Mutating a nanobody against an acylphosphatase

The target is an acylphosphatase from Jeotgalibaca, and the binder is a nanobody (VHH). All structures and outcomes here come from computation, and no affinity has been measured.

Target sequence: MKKKMIVVKGRVQGVGFRYVTKQLADELEIKGTVANQDDGSVYIEAQGSDEQMERFITKLKNNPTPFSKVETIDITDSEKLDNFISFKITN

Starting design: EVQLVESGGGLVQPGGSLRLSCAASGFTFGDYGLSWVRQAPGKGLEWVSYISPRGSYTNYADSVKGRFTISRDNSKNTLYLQMNSLRAEDTASYYCARESVTTAGFDVWGQGTLVTVSS

This is the structural model for those sequences.
């Protein structure tokens, strides 16, 4: 189980993106957080199996709300695991 | 109670300008990003623009880029939409809306203000 730090840029704030991110994470048993950033991006920390993580990222890329338009996703792996017990919106 | 109230709509000629306002009450205005969403007669909802809680980030639908400017004044709890170079296809009811974090959409809407662009 690996932690990924994900920065999503595009039309991703104010369009329901954080809520749908949480729903997808809960469906795929991904734990972590999602937050809006001051620069208009959405920051996600996510932990789950490699298979679940691949599905999670794929669904996020495919514009998961009617008004979202994902332009870039930047992913950084972390060897440090956190004690996430759920997936939460933090900002 | 949480409220958003739009104003400033009306009849305007093509090429004209109009400024919409949205007065907010009942919540900490500066903690929320806000959107303008419009609905043309007989059509579905179209997202128009978004502004972040402190105003440092704005975004626009392609159909209005370069013509519309979103802004906010957090000291007055007010959101604005400056609409320039108006076209007939901009005719719609315009709503300000607060993004929900508990549903897939918006959890607070105003009543809307009608903009009619017609010669």
């Amino acid at each position: 189980m690996k932690k990924k730090m994900i920065v999503v840029k595009g039309r991703v704030q104010g369009v329901g993106f954080r809520y749908v991110t949480k729903q997808l994470a809960d469906e795929l048993e991904i734990k972590g957080t999602v937050a809006n950033q001051d620069d208009g991006s959405v920051y996600i920390e996510a932990q789950g199996s490699d298979e679940q993580m691949e599905r999670f990222i794929t669904k996020l890329k495919n514009n998961p709300t009617p008004f979202s338009k994902v332009e870039t996703i930047d992913i950084t792996d972390s060897e440090k695991l956190d004690n996430f017990i759920s997936f939460k919106i933090t900002n | 109670e949480v409220q958003l109230v739009e104003s400033g709509g009306g009849l305007v000629q093509p090429g004209g300008s109009l400024r919409l306002s949205c007065a907010a009450s009942g919540f900490t205005f500066g903690d929320y990003g806000l959107s303008w969403v419009r609905q043309a007669p007989g059509k579905g909802l179209e997202w128009v623009s978004y502004i972040s809680p402190r105003g440092s980030y704005t975004n626009y639908a392609d159909s209005v880029k370069g013509r519309f400017t979103i802004s906010r004044d957090n000291s007055k709890n007010t959101l604005y939409l400056q609409m320039n170079s108006l076209r007939a296809e901009d005719t719609a009811s315009y709503y300000c809306a607060r993004e929900s974090v508990t549903t897939a959409g918006f959890d607070v809407w105003g009543q809307g203000t009608l903009v009619t662009v017609s010669s």

Residues are numbered sequentially along each chain, without an antibody numbering scheme. The starting design sits over the target's Gln13–Gly16 loop. From CDR3, Glu99 hydrogen-bonds to the backbone of target Gly14, Val15 and Gly16 and forms a salt bridge with Arg18, while Val101 and Ala104 rest on target Ile89 and Tyr19, respectively. Ser35 of CDR1 hydrogen-bonds to the backbone of target Gly14. From CDR2, Tyr50 hydrogen-bonds to target Gln13, Arg54 pairs with Asp38, and Tyr57 lies against Asp39 and Gly40. Framework Trp47 leans on target Arg11 and Phe67.

Each design mutates the best design so far, initially this one, and is compared with it.

1. Problem: Say what S56G does to the interaction with the target. Solution: Nothing notable; the predicted interaction holds. Ser56 of CDR2 only grazes target Asp38, and glycine makes no lasting contact, so there is probably little to lose. The mutation is not kept.

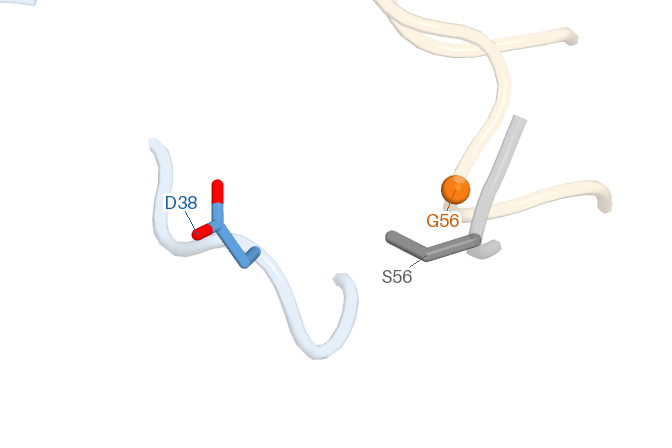
S56G near target Asp38, with the old side chain gray, the new one orange and target residues blue in the close-ups. In every panel, a dashed line is a polar contact in that particular model; some don't hold up in repeat predictions, and the text doesn't count them.

2. Problem: Is binding lower or higher after E99W/V101W/F106S? Solution: Far lower, by prediction. The binder can no longer be placed reliably. In CDR3, these mutations remove Glu99's hydrogen bonds and salt bridge, put a bulky ring where Val101 meets target Ile89, and shrink Phe106, which brushes target Gly14. Their effects cannot be separated, and all are discarded.

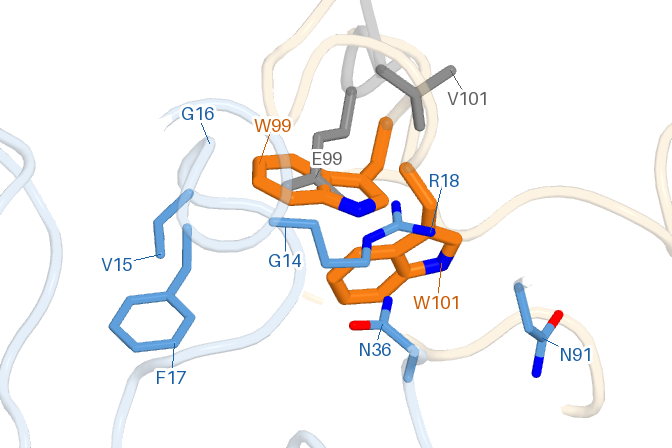
E99W and V101W laid onto the earlier design's pose, with target Gly14 to Arg18, Asn36 and Asn91.

3. Problem: Explain how Y50G changes binding. Solution: It severely erodes predicted binding. Tyr50 hydrogen-bonds to target Gln13 and covers both Gln13 and Gly14. Glycine has no side chain for either job, which likely explains why no dependable pose emerges. Tyr50 stays.

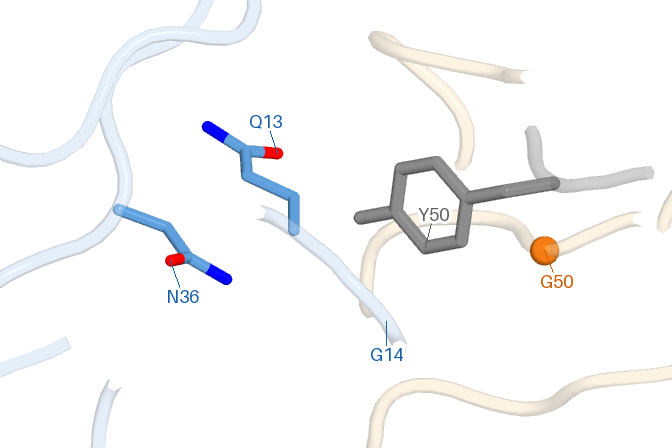
Y50G with target Gln13, Gly14 and Asn36.

4. Problem: Does R54K/Y57L/V101I make this a better binder? Solution: No, it is predicted to be a worse one. Lys54 keeps arginine's charge but loses the salt bridge to target Asp38. Leu57 only skims target Gln13, Asp38 and Gly40, where tyrosine lies snugly on Asp39 and Gly40, and Ile101 loosens the contact with Ile89. Binder Leu45 gains packing with target Phe67, and the Thr102 backbone gains a hydrogen bond to Tyr19, but these apparently do not compensate. No single mutation can be blamed, and none is kept.

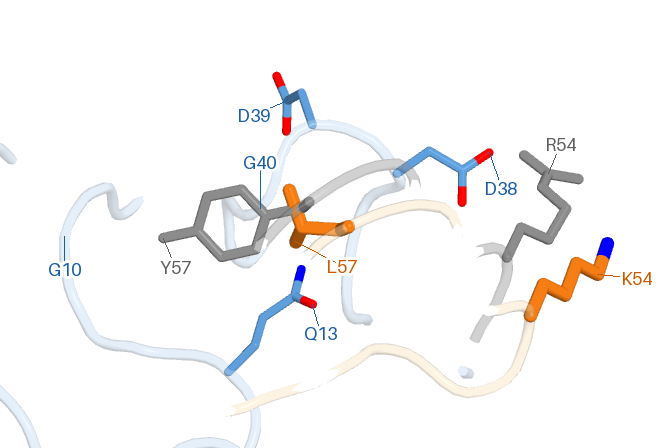
Y57L and R54K with target Gln13, Asp38, Asp39 and Gly40.

5. Problem: Say what Y57Q does to the interaction. Solution: It greatly loosens the predicted interaction, leaving the binder's position uncertain. Tyr57 lays its ring on target Asp39 and Gly40. Glycine leaves the backbone exposed to a flat partner, and flexible, polar glutamine is plausibly a poor substitute for one. Tyr57 stays.

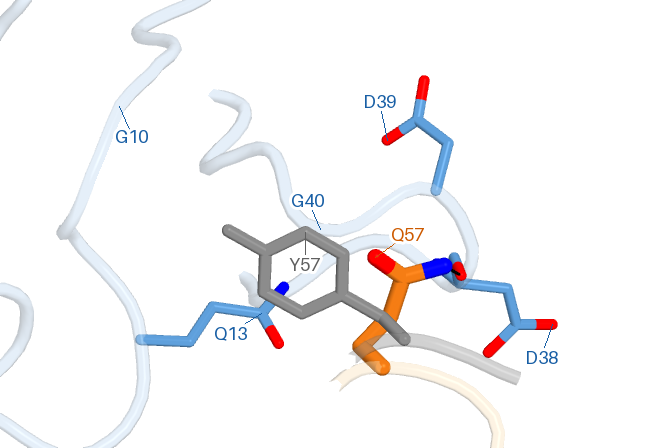
Y57Q with target Gln13, Asp38, Asp39 and Gly40.

6. Problem: Is binding lower or higher after E99Y? Solution: Much lower in the prediction, with no trustworthy pose. Glutamate's carboxylate can accept hydrogen bonds from the backbone of target Gly14 to Gly16 while pairing with Arg18. Tyrosine is neutral and bulkier, so it probably cannot reproduce that arrangement. Glu99 stays.

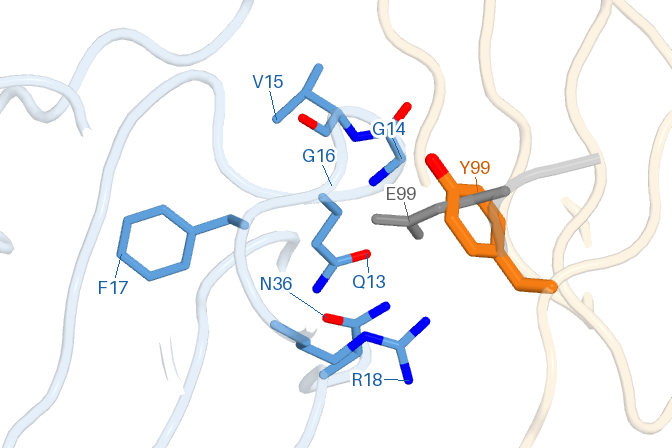
E99Y with target Gln13 to Arg18 and Asn36.

7. Problem: Explain briefly how V101L changes binding. Solution: It boosts predicted binding. Val101 rests on target Ile89, whereas the longer leucine lightly touches Arg18, Tyr19 and Ile89. Framework Leu45 also settles against target Phe67. Greater hydrophobic reach may help, though such light contacts do not fully explain the gain. This becomes the best design so far.

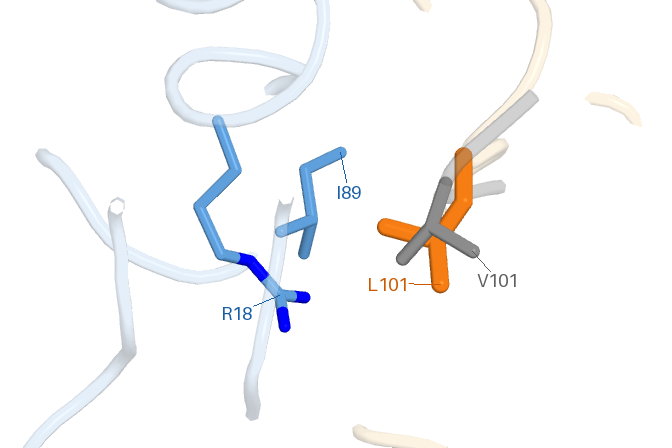
V101L with target Arg18 and Ile89.

8. Problem: Does R54Q make this a better binder? Solution: No, it is predicted to be about the same. The salt bridge from Arg54 to target Asp38 disappears, and glutamine finds no steady partner. The bridge therefore seems to contribute little, perhaps because water competes for both charges. The mutation is not kept.

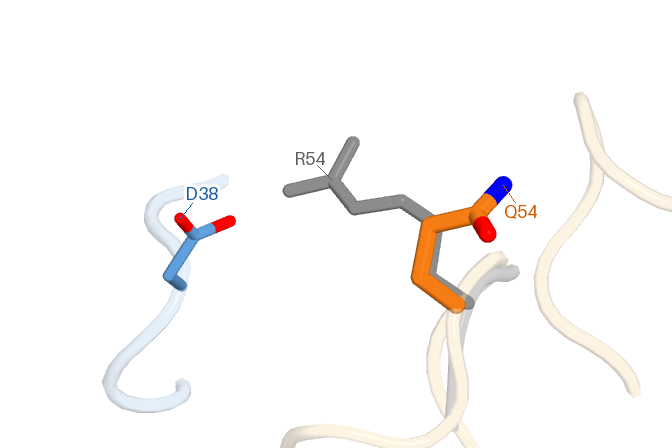
R54Q with target Asp38.

9. Problem: Say what E99S does to the interaction. Solution: It sharply loosens the predicted interaction, and the binder has no convincing placement. Serine is small, so excess bulk cannot be the whole problem at position 99. Like tyrosine, it lacks the carboxylate that engages the target's Gly14–Gly16 backbone and Arg18, the likelier common cause. Glu99 stays.

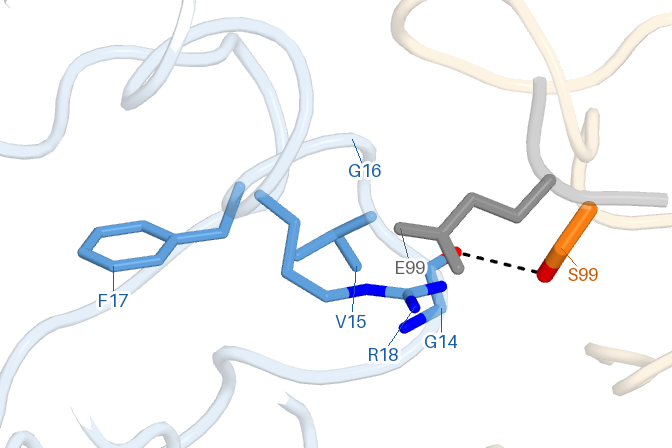
E99S with target Gly14 to Arg18.

10. Problem: Is binding lower or higher after Y57F? Solution: Neither; predicted binding is essentially the same. Phenylalanine lies on target Asp39 and Gly40 just as tyrosine does. Together with Y57Q, this suggests that the ring matters and the hydroxyl is dispensable. With nothing gained, Tyr57 stays.

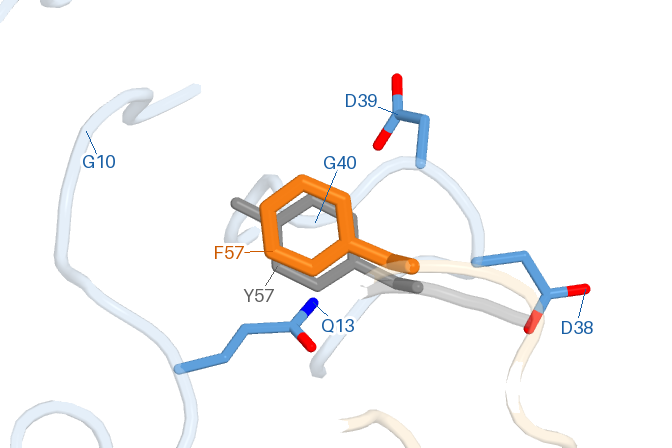
Y57F with target Gln13, Asp38, Asp39 and Gly40.

11. Problem: Explain briefly how L34M/E99F/T102P changes binding. Solution: It badly erodes predicted binding, and no reliable pose remains. Beforehand, Leu34 of CDR1 has no steady target contact and Thr102 of CDR3 merely brushes target Tyr19. Losing Glu99's carboxylate is the likeliest cause, given E99Y and E99S, although proline could also distort CDR3. All three are discarded.

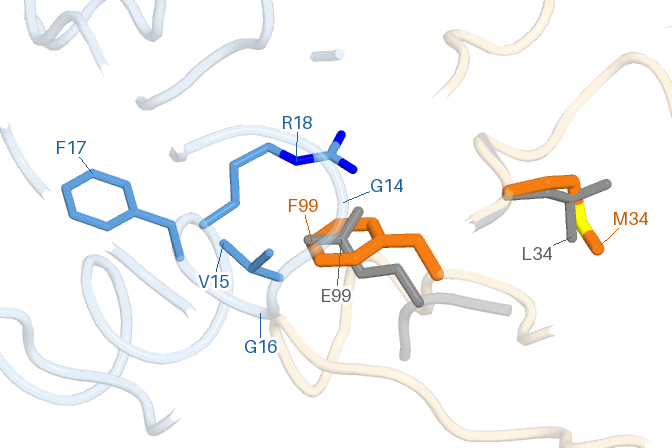
E99F and L34M laid onto the earlier design's pose, with target Gly14 to Arg18.

12. Problem: Does S100G make this a better binder? Solution: No, the prediction is no different. Ser100 of CDR3 grazes target Tyr19, and glycine grazes Gly16 and Tyr19. Despite sitting beside Glu99, this side chain appears to do little at the interface. The mutation is not kept.

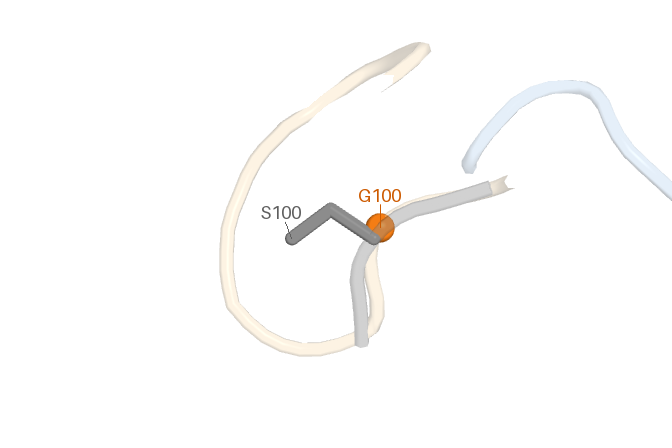
S100G, with no target residue close enough to be drawn.

13. Problem: Say what A104R does to the interaction. Solution: It tightens the predicted interaction. In the best design so far, Ala104 only lightly touches target Tyr19 and Val20; arginine does likewise and also reaches Pro64, without forming a salt bridge. Elsewhere, binder Ser35 regains its hydrogen bond to the target Gly14 backbone and Leu101 settles onto Ile89, while Leu45 loses its packing with Phe67 and Glu99 its bond to Val15. These mixed shifts offer no clear cause. A104R joins V101L in the best design so far.

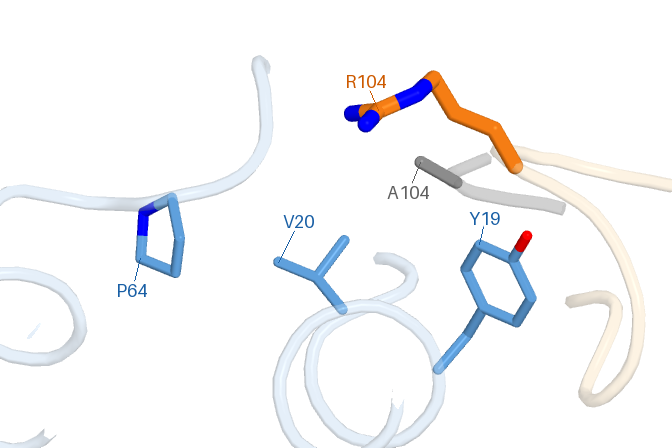
A104R with target Tyr19, Val20 and Pro64.

14. Problem: Is binding lower or higher after S35N/Y57R/T103L? Solution: Far lower, as computed. Yet Asn35 still hydrogen-bonds to the target Gly14 backbone, Arg57 still lies on Asp39 and Gly40, and Leu103 brushes Tyr19 as threonine does. Binder Glu99 even recovers its bond to target Val15, and Arg104 presses against Val20. The contacts do not explain the drop. Losing the ring at position 57 would fit earlier designs, but that effect is not isolated here. None of the three is kept.

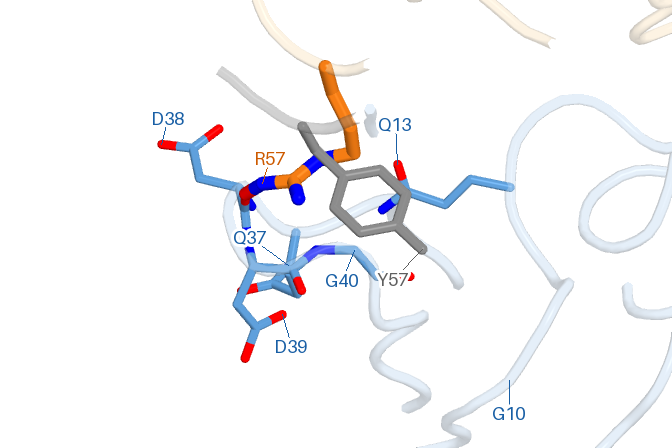
Y57R with target Gln13 and Gln37 to Gly40.

15. Problem: Explain briefly how S35T/R104P/F106W changes binding. Solution: It boosts predicted binding. Thr35 preserves serine's hydrogen bond to the target Gly14 backbone. Pro104 packs against target Tyr19, which arginine only grazes. Trp106 keeps phenylalanine's packing with target Phe67 and adds a hydrogen bond to the Gly14 backbone, as its indole NH allows. Binder Tyr50 also regains its bond to target Gln13, and Ser56 gains one to the Asp38 backbone. Any of the mutations could contribute, and all three enter the best design so far.

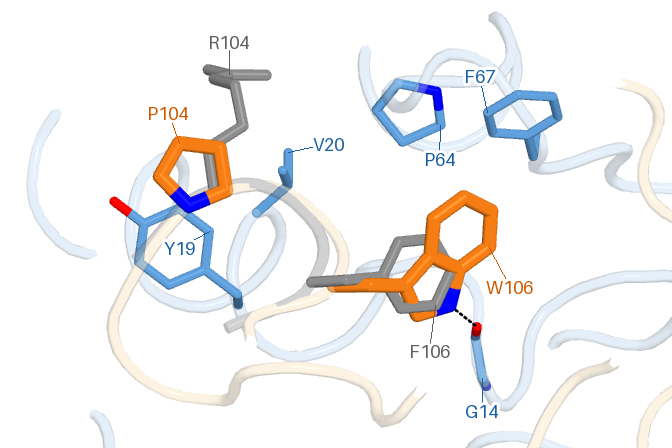
F106W and R104P with target Gly14, Tyr19, Val20, Pro64 and Phe67.

16. Problem: Does Y50K make this a better binder? Solution: No, it is predicted to be a far worse one, with no dependable pose. Lysine can donate hydrogen bonds, but lacks the broad ring that Tyr50 sets against target Gln13 and Gly14. As with Y50G, losing that shape and its well-placed hydroxyl is the probable cause. Tyr50 stays.

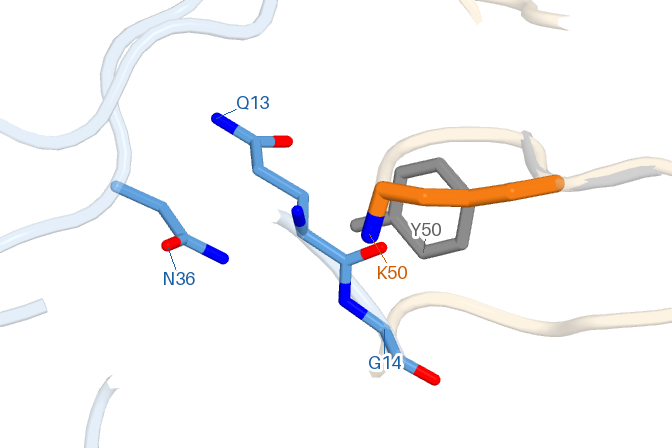
Y50K laid onto the earlier design's pose, with target Gln13, Gly14 and Asn36.

The best design overall is design 15, which differs from the start by S35T/V101L/A104P/F106W. Its predicted binding is far better than the start's, and its interface is modelled with confidence.

Final design: EVQLVESGGGLVQPGGSLRLSCAASGFTFGDYGLTWVRQAPGKGLEWVSYISPRGSYTNYADSVKGRFTISRDNSKNTLYLQMNSLRAEDTASYYCARESLTTPGWDVWGQGTLVTVSS

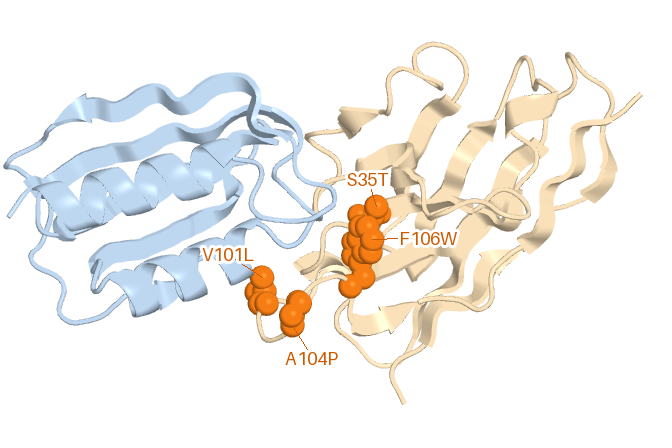
The whole final complex, with the target pale blue, the binder pale orange and side chains that differ from the start as orange spheres.

The predictions favor a binder that satisfies the backbone of the target's Gln13–Gly16 loop. They favor glutamate at binder position 99, bonding to target Gly14 and Gly16 and pairing with Arg18, and tyrosine at 50, covering Gln13 and Gly14. Position 57 appears to need an aromatic ring, either tyrosine or phenylalanine, over target Asp39 and Gly40.

Around this core, the predictions favor leucine at 101 against target Arg18 and Ile89. They also favor, as a set, threonine at 35 bonding to target Gly14, proline at 104 on Tyr19, and tryptophan at 106 bridging Gly14 and Phe67. Framework Leu45 and Trp47 add packing with target Phe67 and Arg11, respectively.

Binder positions 54, 56 and 100 tolerate the single mutations tried, even at the cost of the salt bridge to target Asp38. The changes to avoid are replacing Glu99, replacing Tyr50 and removing the ring at 57, since every design that does so is predicted to bind worse.